# Substitutions in a minibinder against dihydroorotate dehydrogenase

The binder covers a surface made of a loop near the target's N-terminus, a helix in the middle of its sequence, and a C-terminal helix with its flanking loops. The target is a gammaproteobacterial protein annotated as dihydroorotate dehydrogenase.

Target sequence: MELSVTTTMQIILCNCPDEQIAEQIARQLLSMQQAACINILPGVRSIYRWQGQIETSVEVAMLIKAPVAQFDAISQTICRLHPYTVPEIIAVPVTQGFLPYLHWVNEECLPNE

Starting minibinder, 88 residues: GSRFSPREEVVLATASIARLEALIAEQRENLEYLAAGELEKHENLWVAGLSQYSEEEIRSYIESFIRILEWALRQARERRAEARRALQ

Backbone model:
Amino acid sequence: MELSVTTTMQIILCNCPDEQIAEQIARQLLSMQQAACINILPGVRSIYRWQGQIETSVEVAMLIKAPVAQFDAISQTICRLHPYTVPEIIAVPVTQGFLPYLHWVNEECLPNE
Amino acid sequence: GSRFSPREEVVLATASIARLEALIAEQRENLEYLAAGELEKHENLWVAGLSQYSEEEIRSYIESFIRILEWALRQARERRAEARRALQ
């Protein structure tokens, strides 16, 4: 038996090269109602292997709070605006949350009809 | 802007439609269990921490998710229809 033990919410993680790119993406996601809230965290040190070498860069992280149904739409918007060919876009499920907040996230991501 | 060919988009959208339809059906079943007072017995929905909320608060929450799923389903169906037209 496979049971889903998650809320309706996810946090999508995406690193950007600078705050201007992160803010541009965040504002687009909000204007399209694809996400309810984005935290922008500057000063992130990224350490990774590239072409056999350990490299370091300074990036800006985004924590994107959105319903799980929005992953494809959010990914498409990020790919359109992000300067990297393969941007980091990963999600973690939110397994518990304060119900009024979870409900608010859903409501903010409903298009006005 | 899709980065997929029309043939690829038909395949991807069809999978998304199936997943979204299943999620909607699951949430509607959860509403039935909620109305019957049996939601906590229903193994396909995690409800930890919900005992402090009223039935109406839980119903409104589940209904808000259904509305988002229905919106996403409409978008997936439109993408598939557009891709199918491009193959004609």
């Amino acid at each position: 038996m496979e049971l889903s033990v998650t809320t309706t919410m996810q946090i999508i993680l995406c690193n950007c090269p600078d705050e201007q790119i992160a803010e541009q993406i965040a504002r687009q996601l909000l204007s399209m109602q694809q996400a309810a809230c984005i935290n922008i965290l500057p000063g992130v040190r990224s350490i990774y292997r590239w072409q056999g070498q350990i490299e370091t860069s300074v990036e800006v992280a985004m924590l994107i709070k959105a319903p799980v149904a929005q992953f494809d739409a959010i990914s498409q918007t990020i790919c359109r605006l992000h300067p990297y060919t393969v941007p980091e876009i990963i999600a973690v499920p939110v397994t518990q949350g304060f119900l009024p907040y979870l409900h608010w996230v859903n409501e903010e991501c409903l298009p006005n009809e | 802007g899709s980065r997929f060919s029309p043939r690829e988009e038909v395949v991807l959208a069809t999978a998304s439609i199936a997943r979204l339809e299943a999620l909607i059906a699951e949430q509607r079943e959860n509403l039935e269990y909620l109305a019957a007072g049996e939601l906590e017995k229903h193994e396909n929905l995690w409800v930890a921490g919900l005992s402090q909320y009223s039935e109406e608060e839980i119903r409104s929450y589940i209904e808000s998710f259904i509305r988002i799923l229905e919106w996403a389903l409409r978008q997936a169906r439109e993408r598939r229809a557009e891709a199918r037209r491009a193959l004609q």

Every structure and binding outcome here is computed, and nothing has been measured.

At the start, the binder's third helix sets Y61, S64, F65, R67, I68 and W71 against the target, while the preceding loop contributes W46, L50 and Y53. Each candidate is made from the best design so far, called the parent, and is compared with it. All substitutions are in the binder.

## E43Y

Would E43Y be a step backward for this binder? No, the prediction is more like standing still.

Loop residue E43 only grazes target M1, and the tyrosine only grazes target L3 and S4. Neither engages the surface closely, which may be why trading a charge for a ring matters so little. The starting design remains the parent.

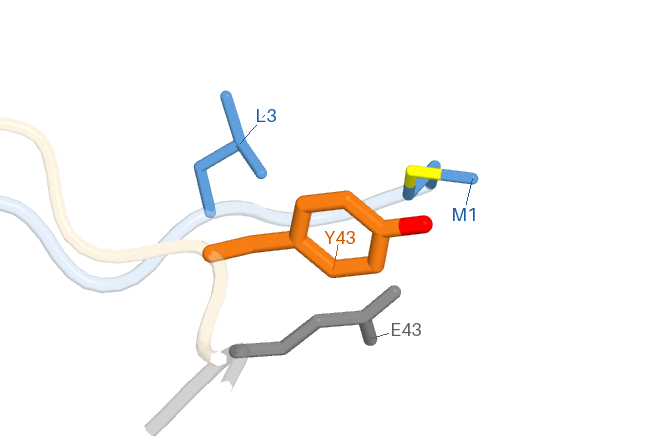
E43Y near target M1 and L3, with the old side chain in gray laid onto the new pose, the new one in orange and target residues in blue. Here and below, any dashes link polar atoms that lie close in one sampled model; the discussion ignores those that don't recur across predictions.

## W46G

Does W46G make this binder stickier to the target? Yes, it is predicted to be stickier.

In the binder's loop, W46 rests against target T7. Glycine gives that up and forms a backbone-to-backbone hydrogen bond with target G97. Binder V47 also settles against target L99, while binder Y53 loses its hydrogen bond to the L99 backbone. Small and flexible, glycine probably lets the main chain approach where a side chain would hold it away. This candidate becomes the parent.

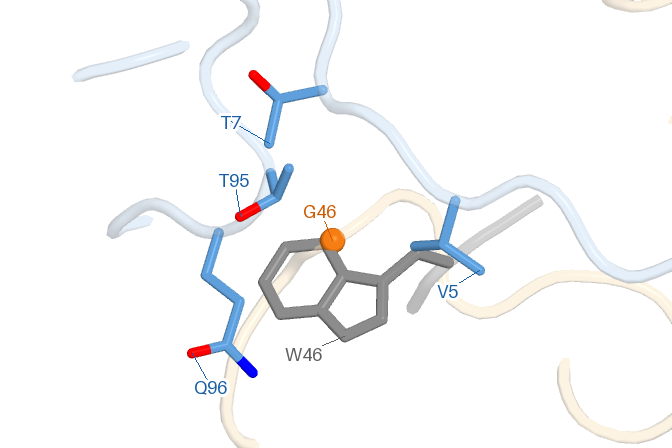
W46G, with the old binder overlaid on the new pose, near target V5, T7, T95 and Q96.

## G46L and Y61E

Any binding penalty from G46L with Y61E? Yes, a large predicted penalty.

The candidate cannot be placed reliably on the target. In the parent, G46 bonds to target G97, and Y61 on the third helix hydrogen-bonds to target T8 while nestling among T8, L99, L102 and H103. A short, charged glutamate seems ill suited to that partly hydrophobic site, though either substitution could contribute. Neither is kept.

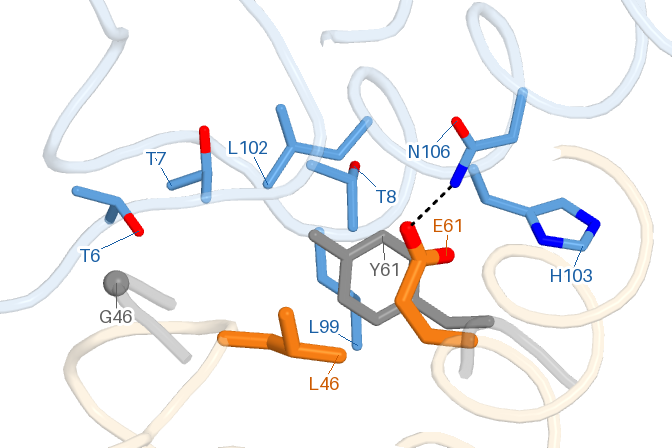
Y61E and G46L, with target residues including T8, L99, L102 and H103.

## Y53I and R79Y

Is the interaction likely to be reinforced by Y53I with R79Y? No, it is predicted to be badly undermined.

The parent's loop residue Y53 lies against target L99 and P100, and R79 on the third helix forms a salt bridge with target D72. The candidate loses both the loop's ring and the helix's charge, and has no dependable bound arrangement. The two effects cannot be separated here, and the parent stays.

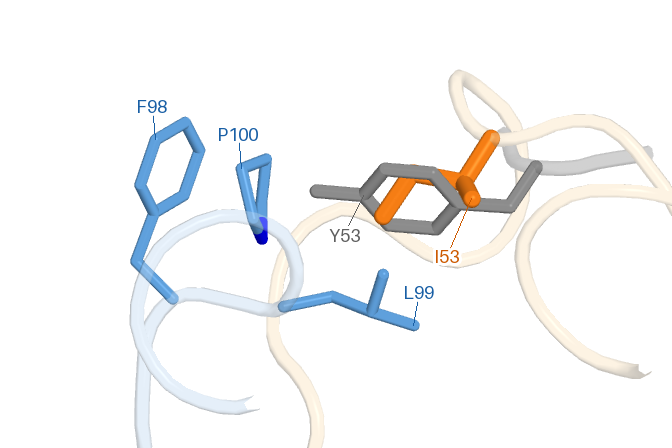
Y53I beside target F98, L99 and P100.

## N44L and R67F

What is the effect of N44L with R67F on predicted binding? Negative.

Loop residue N44 brushes target V5, and leucine brushes target L3 and T6 instead. On the third helix, R67 leans on target L110, while phenylalanine reaches P111 as well. Binder L20 gains packing with target A69, and binder I68 with target C109. These added contacts do not explain the decline, and the pair is dropped.

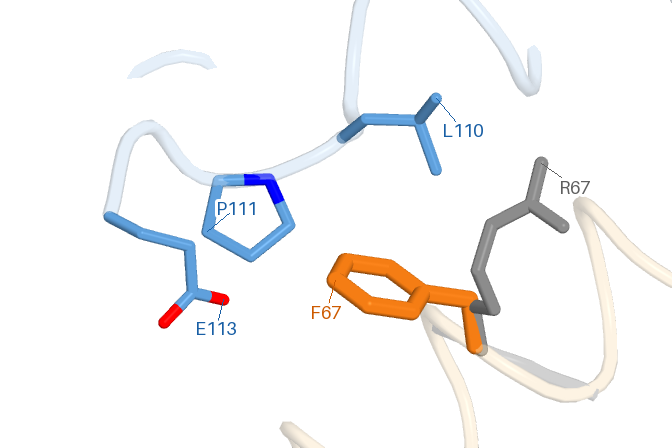
R67F beside target L110, P111 and E113.

## S64E

True or false: compared with the parent, S64E changes binding very little. False; predicted binding deteriorates sharply.

S64 sits between Y61 and I68 on the contact face of the binder's third helix and hydrogen-bonds to target N106. With glutamate, no convincing complex emerges. The likely reason is that a site suited to a small hydroxyl cannot accommodate a longer, charged side chain. Serine stays.

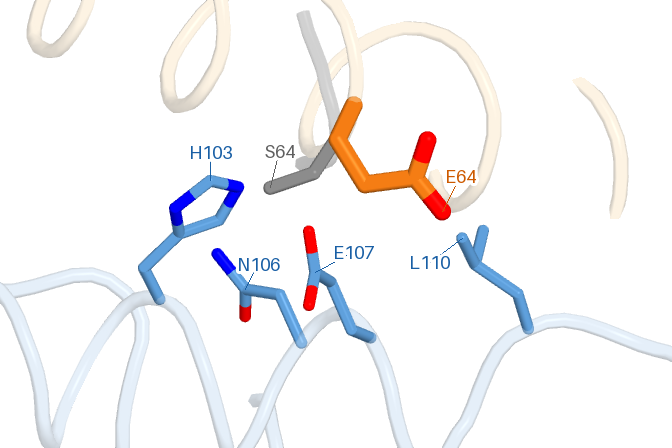
S64E laid onto the parent's pose, near target H103, N106, E107 and L110.

## Y53F and R67V

Would Y53F with R67V be a step backward? Yes, modelled binding worsens greatly.

In the parent, Y53 covers target L99 and P100, and R67 meets target L110. The candidate's placement is too uncertain to give contacts. Phenylalanine keeps the ring but lacks the hydroxyl, while valine removes a charge and is less comfortable in a helix. This comparison alone cannot say which matters, and both are discarded.

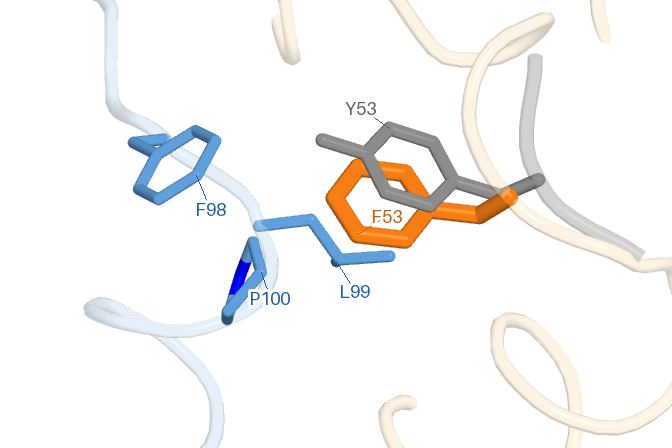
Y53F laid onto the parent's pose, beside target F98, L99 and P100.

## R19K and L69F

Do R19K and L69F make the binder stickier? No, it is expected to be far less sticky.

R19, on the first helix, has no consistent target contact in the parent, and L69, on the third, only skims target A69. Even so, the candidate finds no reliable position on the target. Lysine preserves the charge whereas phenylalanine adds bulk, so crowding is a plausible cause, though the pair does not establish it. The parent is unchanged.

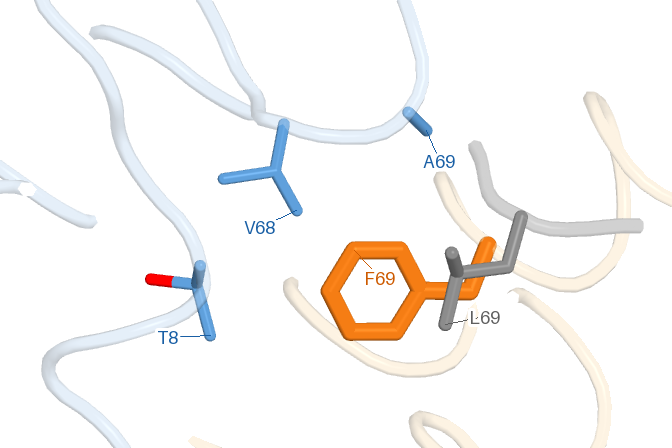
L69F near target T8, V68 and A69.

## Y53V

Any binding penalty from Y53V? Yes, the computed penalty is heavy.

Tyrosine spans target L99 and P100, but valine hardly reaches L99. Binder A48 gains a backbone hydrogen bond with target G97, which evidently does not compensate. This single substitution suggests that hydrophobicity is not enough, and that the loop needs tyrosine's reach or flat face. Y53 is retained.

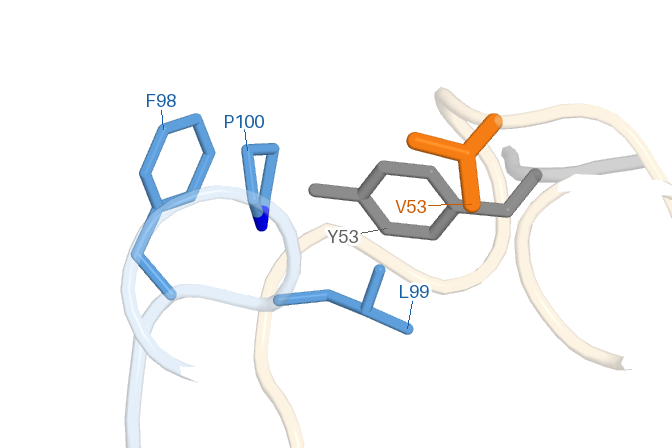
Y53V beside target F98, L99 and P100.

## Y53S

Is the interaction likely to be reinforced by Y53S? No, the prediction has it severely undermined.

Serine offers a hydroxyl but almost none of the surface that tyrosine lays over target L99 and P100, and no trustworthy complex results. A hydroxyl on a short side chain appears to be no replacement for the whole residue. The parent stands.

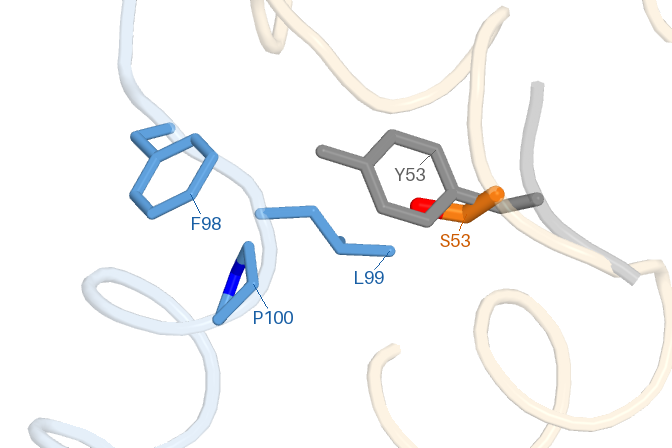
Y53S laid onto the parent's pose, next to target F98, L99 and P100.

## G46L

What is the effect of G46L alone on modelled binding? Negative.

The loop loses its backbone bond to target G97, and leucine makes only glancing contact with target V5, T6 and T7. Binder Y53 regains its bond to the target L99 backbone, but binder S60 loses its bond to target H103. A side chain here probably shifts the loop, so glycine stays. The decline is milder than with G46L and Y61E together, which implies that Y61E does harm of its own.

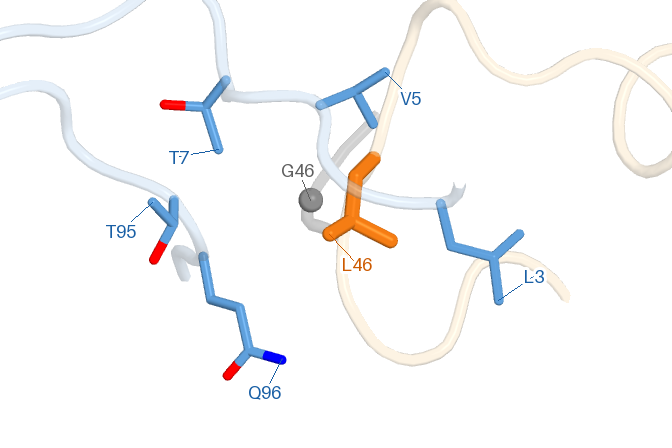
G46L among target L3, V5, T7, T95 and Q96.

## Y53L and W71N

True or false: Y53L with W71N leaves binding much as it is in the parent. False; computed binding falls steeply.

Leucine keeps the loop's contact with target L99 but loses P100. On the third helix, asparagine still meets target P111, as tryptophan does, despite being smaller and more polar. New packing of binder S64 with target N106 and binder I68 with target C109 brings no rescue. The result fits a need for tyrosine at 53, although W71N may share the blame. Neither is carried forward.

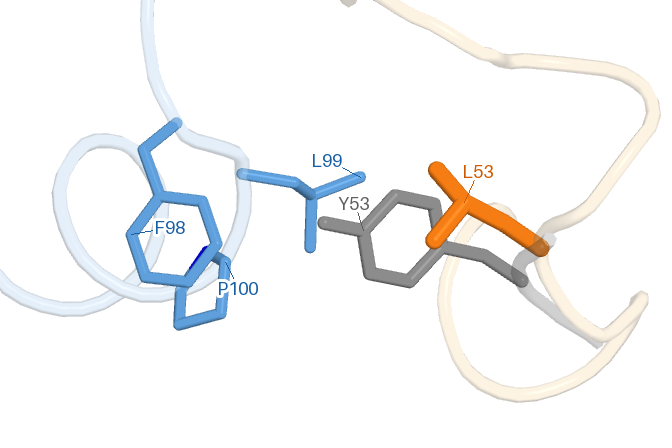
Y53L beside target F98, L99 and P100.

## G46Q and A72M

Would G46Q with A72M set this binder back? Yes, predicted binding is far worse.

Q46 lies against target T6 and bonds to its backbone, replacing glycine's bond to target G97. On the third helix, A72 scarcely meets target A69, whereas methionine presses on A69 and Q70. Binder Y53 recovers its bond to the target L99 backbone, but binder S60 loses target H103 and binder R79 loses its salt bridge to target D72. The larger residues may gain local contacts at the expense of the overall fit. The parent is kept.

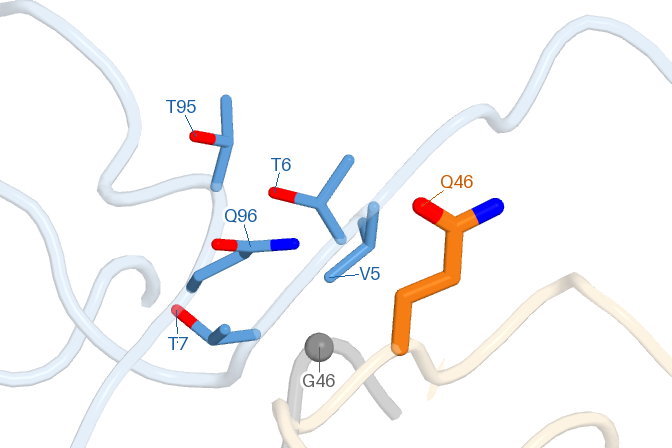
G46Q among target V5, T6, T7, T95 and Q96.

## L69F

Does L69F by itself make the binder stickier? No, it is predicted to be much less sticky.

Leucine's faint contact with target A69 gives way to a complex with no dependable placement, so L69F is damaging even without R19K. Since so little direct contact is at stake, the ring may instead disturb how the third helix sits against the rest of the binder or the target. The candidate is set aside.

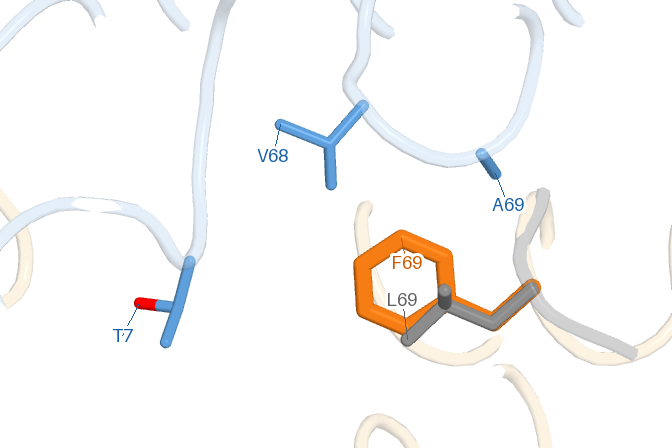
L69F near target T7, V68 and A69.

## L69A and W71Y

Any binding penalty from L69A with W71Y? None; the prediction is a large bonus.

The direct contacts hardly change. Alanine at binder position 69 skims target A69 as leucine does, and tyrosine takes over tryptophan's place against target P111. The gains appear elsewhere, as binder L20, L23 and F65 pack against target A69, V68 and P67, respectively.

Less bulk at binder position 69 may let the first and third helices close in on this hydrophobic patch, which would also fit the poor result with phenylalanine. Neither substitution is tested alone, however, so the credit belongs to the pair. This candidate becomes the parent.

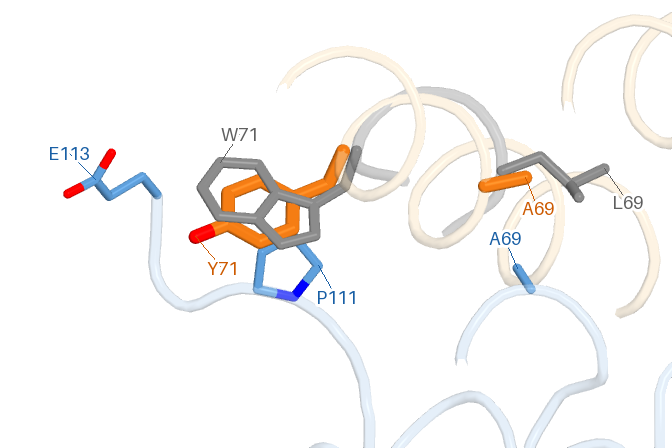
W71Y and L69A, with target A69, P111 and E113.

## R67V and R79Q

Is the interaction likely to be reinforced by R67V with R79Q? No, it is expected to stay about as it is.

On the third helix, valine keeps R67's contact with target L110 and adds P111. R79 forms a salt bridge with target D72 and rests on target Q76, whereas glutamine hydrogen-bonds to Q76. Both arginines appear replaceable in this parent, unless their effects cancel. That points toward Y53 in the earlier pairs with R67V and R79Y, although the parent and the replacement at 79 differ. The substitutions are not adopted.

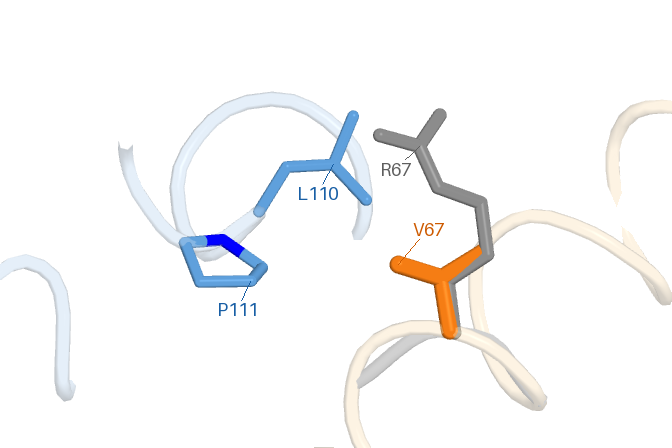
R67V beside target L110 and P111.

## What this target wants from a binder

The best design carries W46G, L69A and W71Y, and is predicted to bind far better than the start, with a confidently modelled interface.

Final sequence: GSRFSPREEVVLATASIARLEALIAEQRENLEYLAAGELEKHENLGVAGLSQYSEEEIRSYIESFIRIAEYALRQARERRAEARRALQ

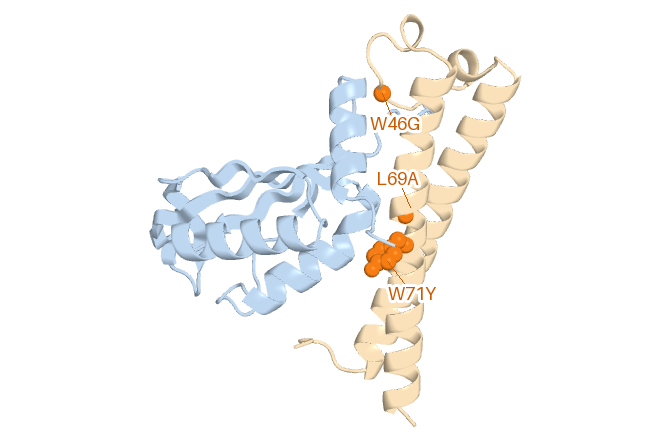
The whole final complex, with the target pale blue, the binder pale orange and the side chains that differ from the start as orange spheres.

The predictions favor tyrosines at binder positions 53 and 61. Y53 covers target L99 and P100, while Y61 combines hydrogen bonding to target T8 with packing on the C-terminal helix. Nearby, they favor a small polar residue at 64, where serine bonds to target N106. In the loop they favor glycine at 46, which accompanies backbone bonding to target G97.

Hydrophobic packing completes the modelled core. Binder L20, L23 and F65 cover the patch at target P67, V68 and A69, and binder I68 reaches target C109 and L110. Alanine at binder position 69 is favored together with tyrosine at 71, whose ring meets target P111. Around this core, binder S16, R19 and R79 supply polar partners for target D72, and binder S60 bonds to target H103.

Binder positions 43, 67 and 79 seem more tolerant, at least of E43Y and of R67V paired with R79Q. The predictions argue against larger residues at 46, replacing Y53, glutamate at 61 or 64, and phenylalanine at 69. They also suggest judging a substitution by how the whole binder sits, since extra local contacts can accompany weaker predicted binding.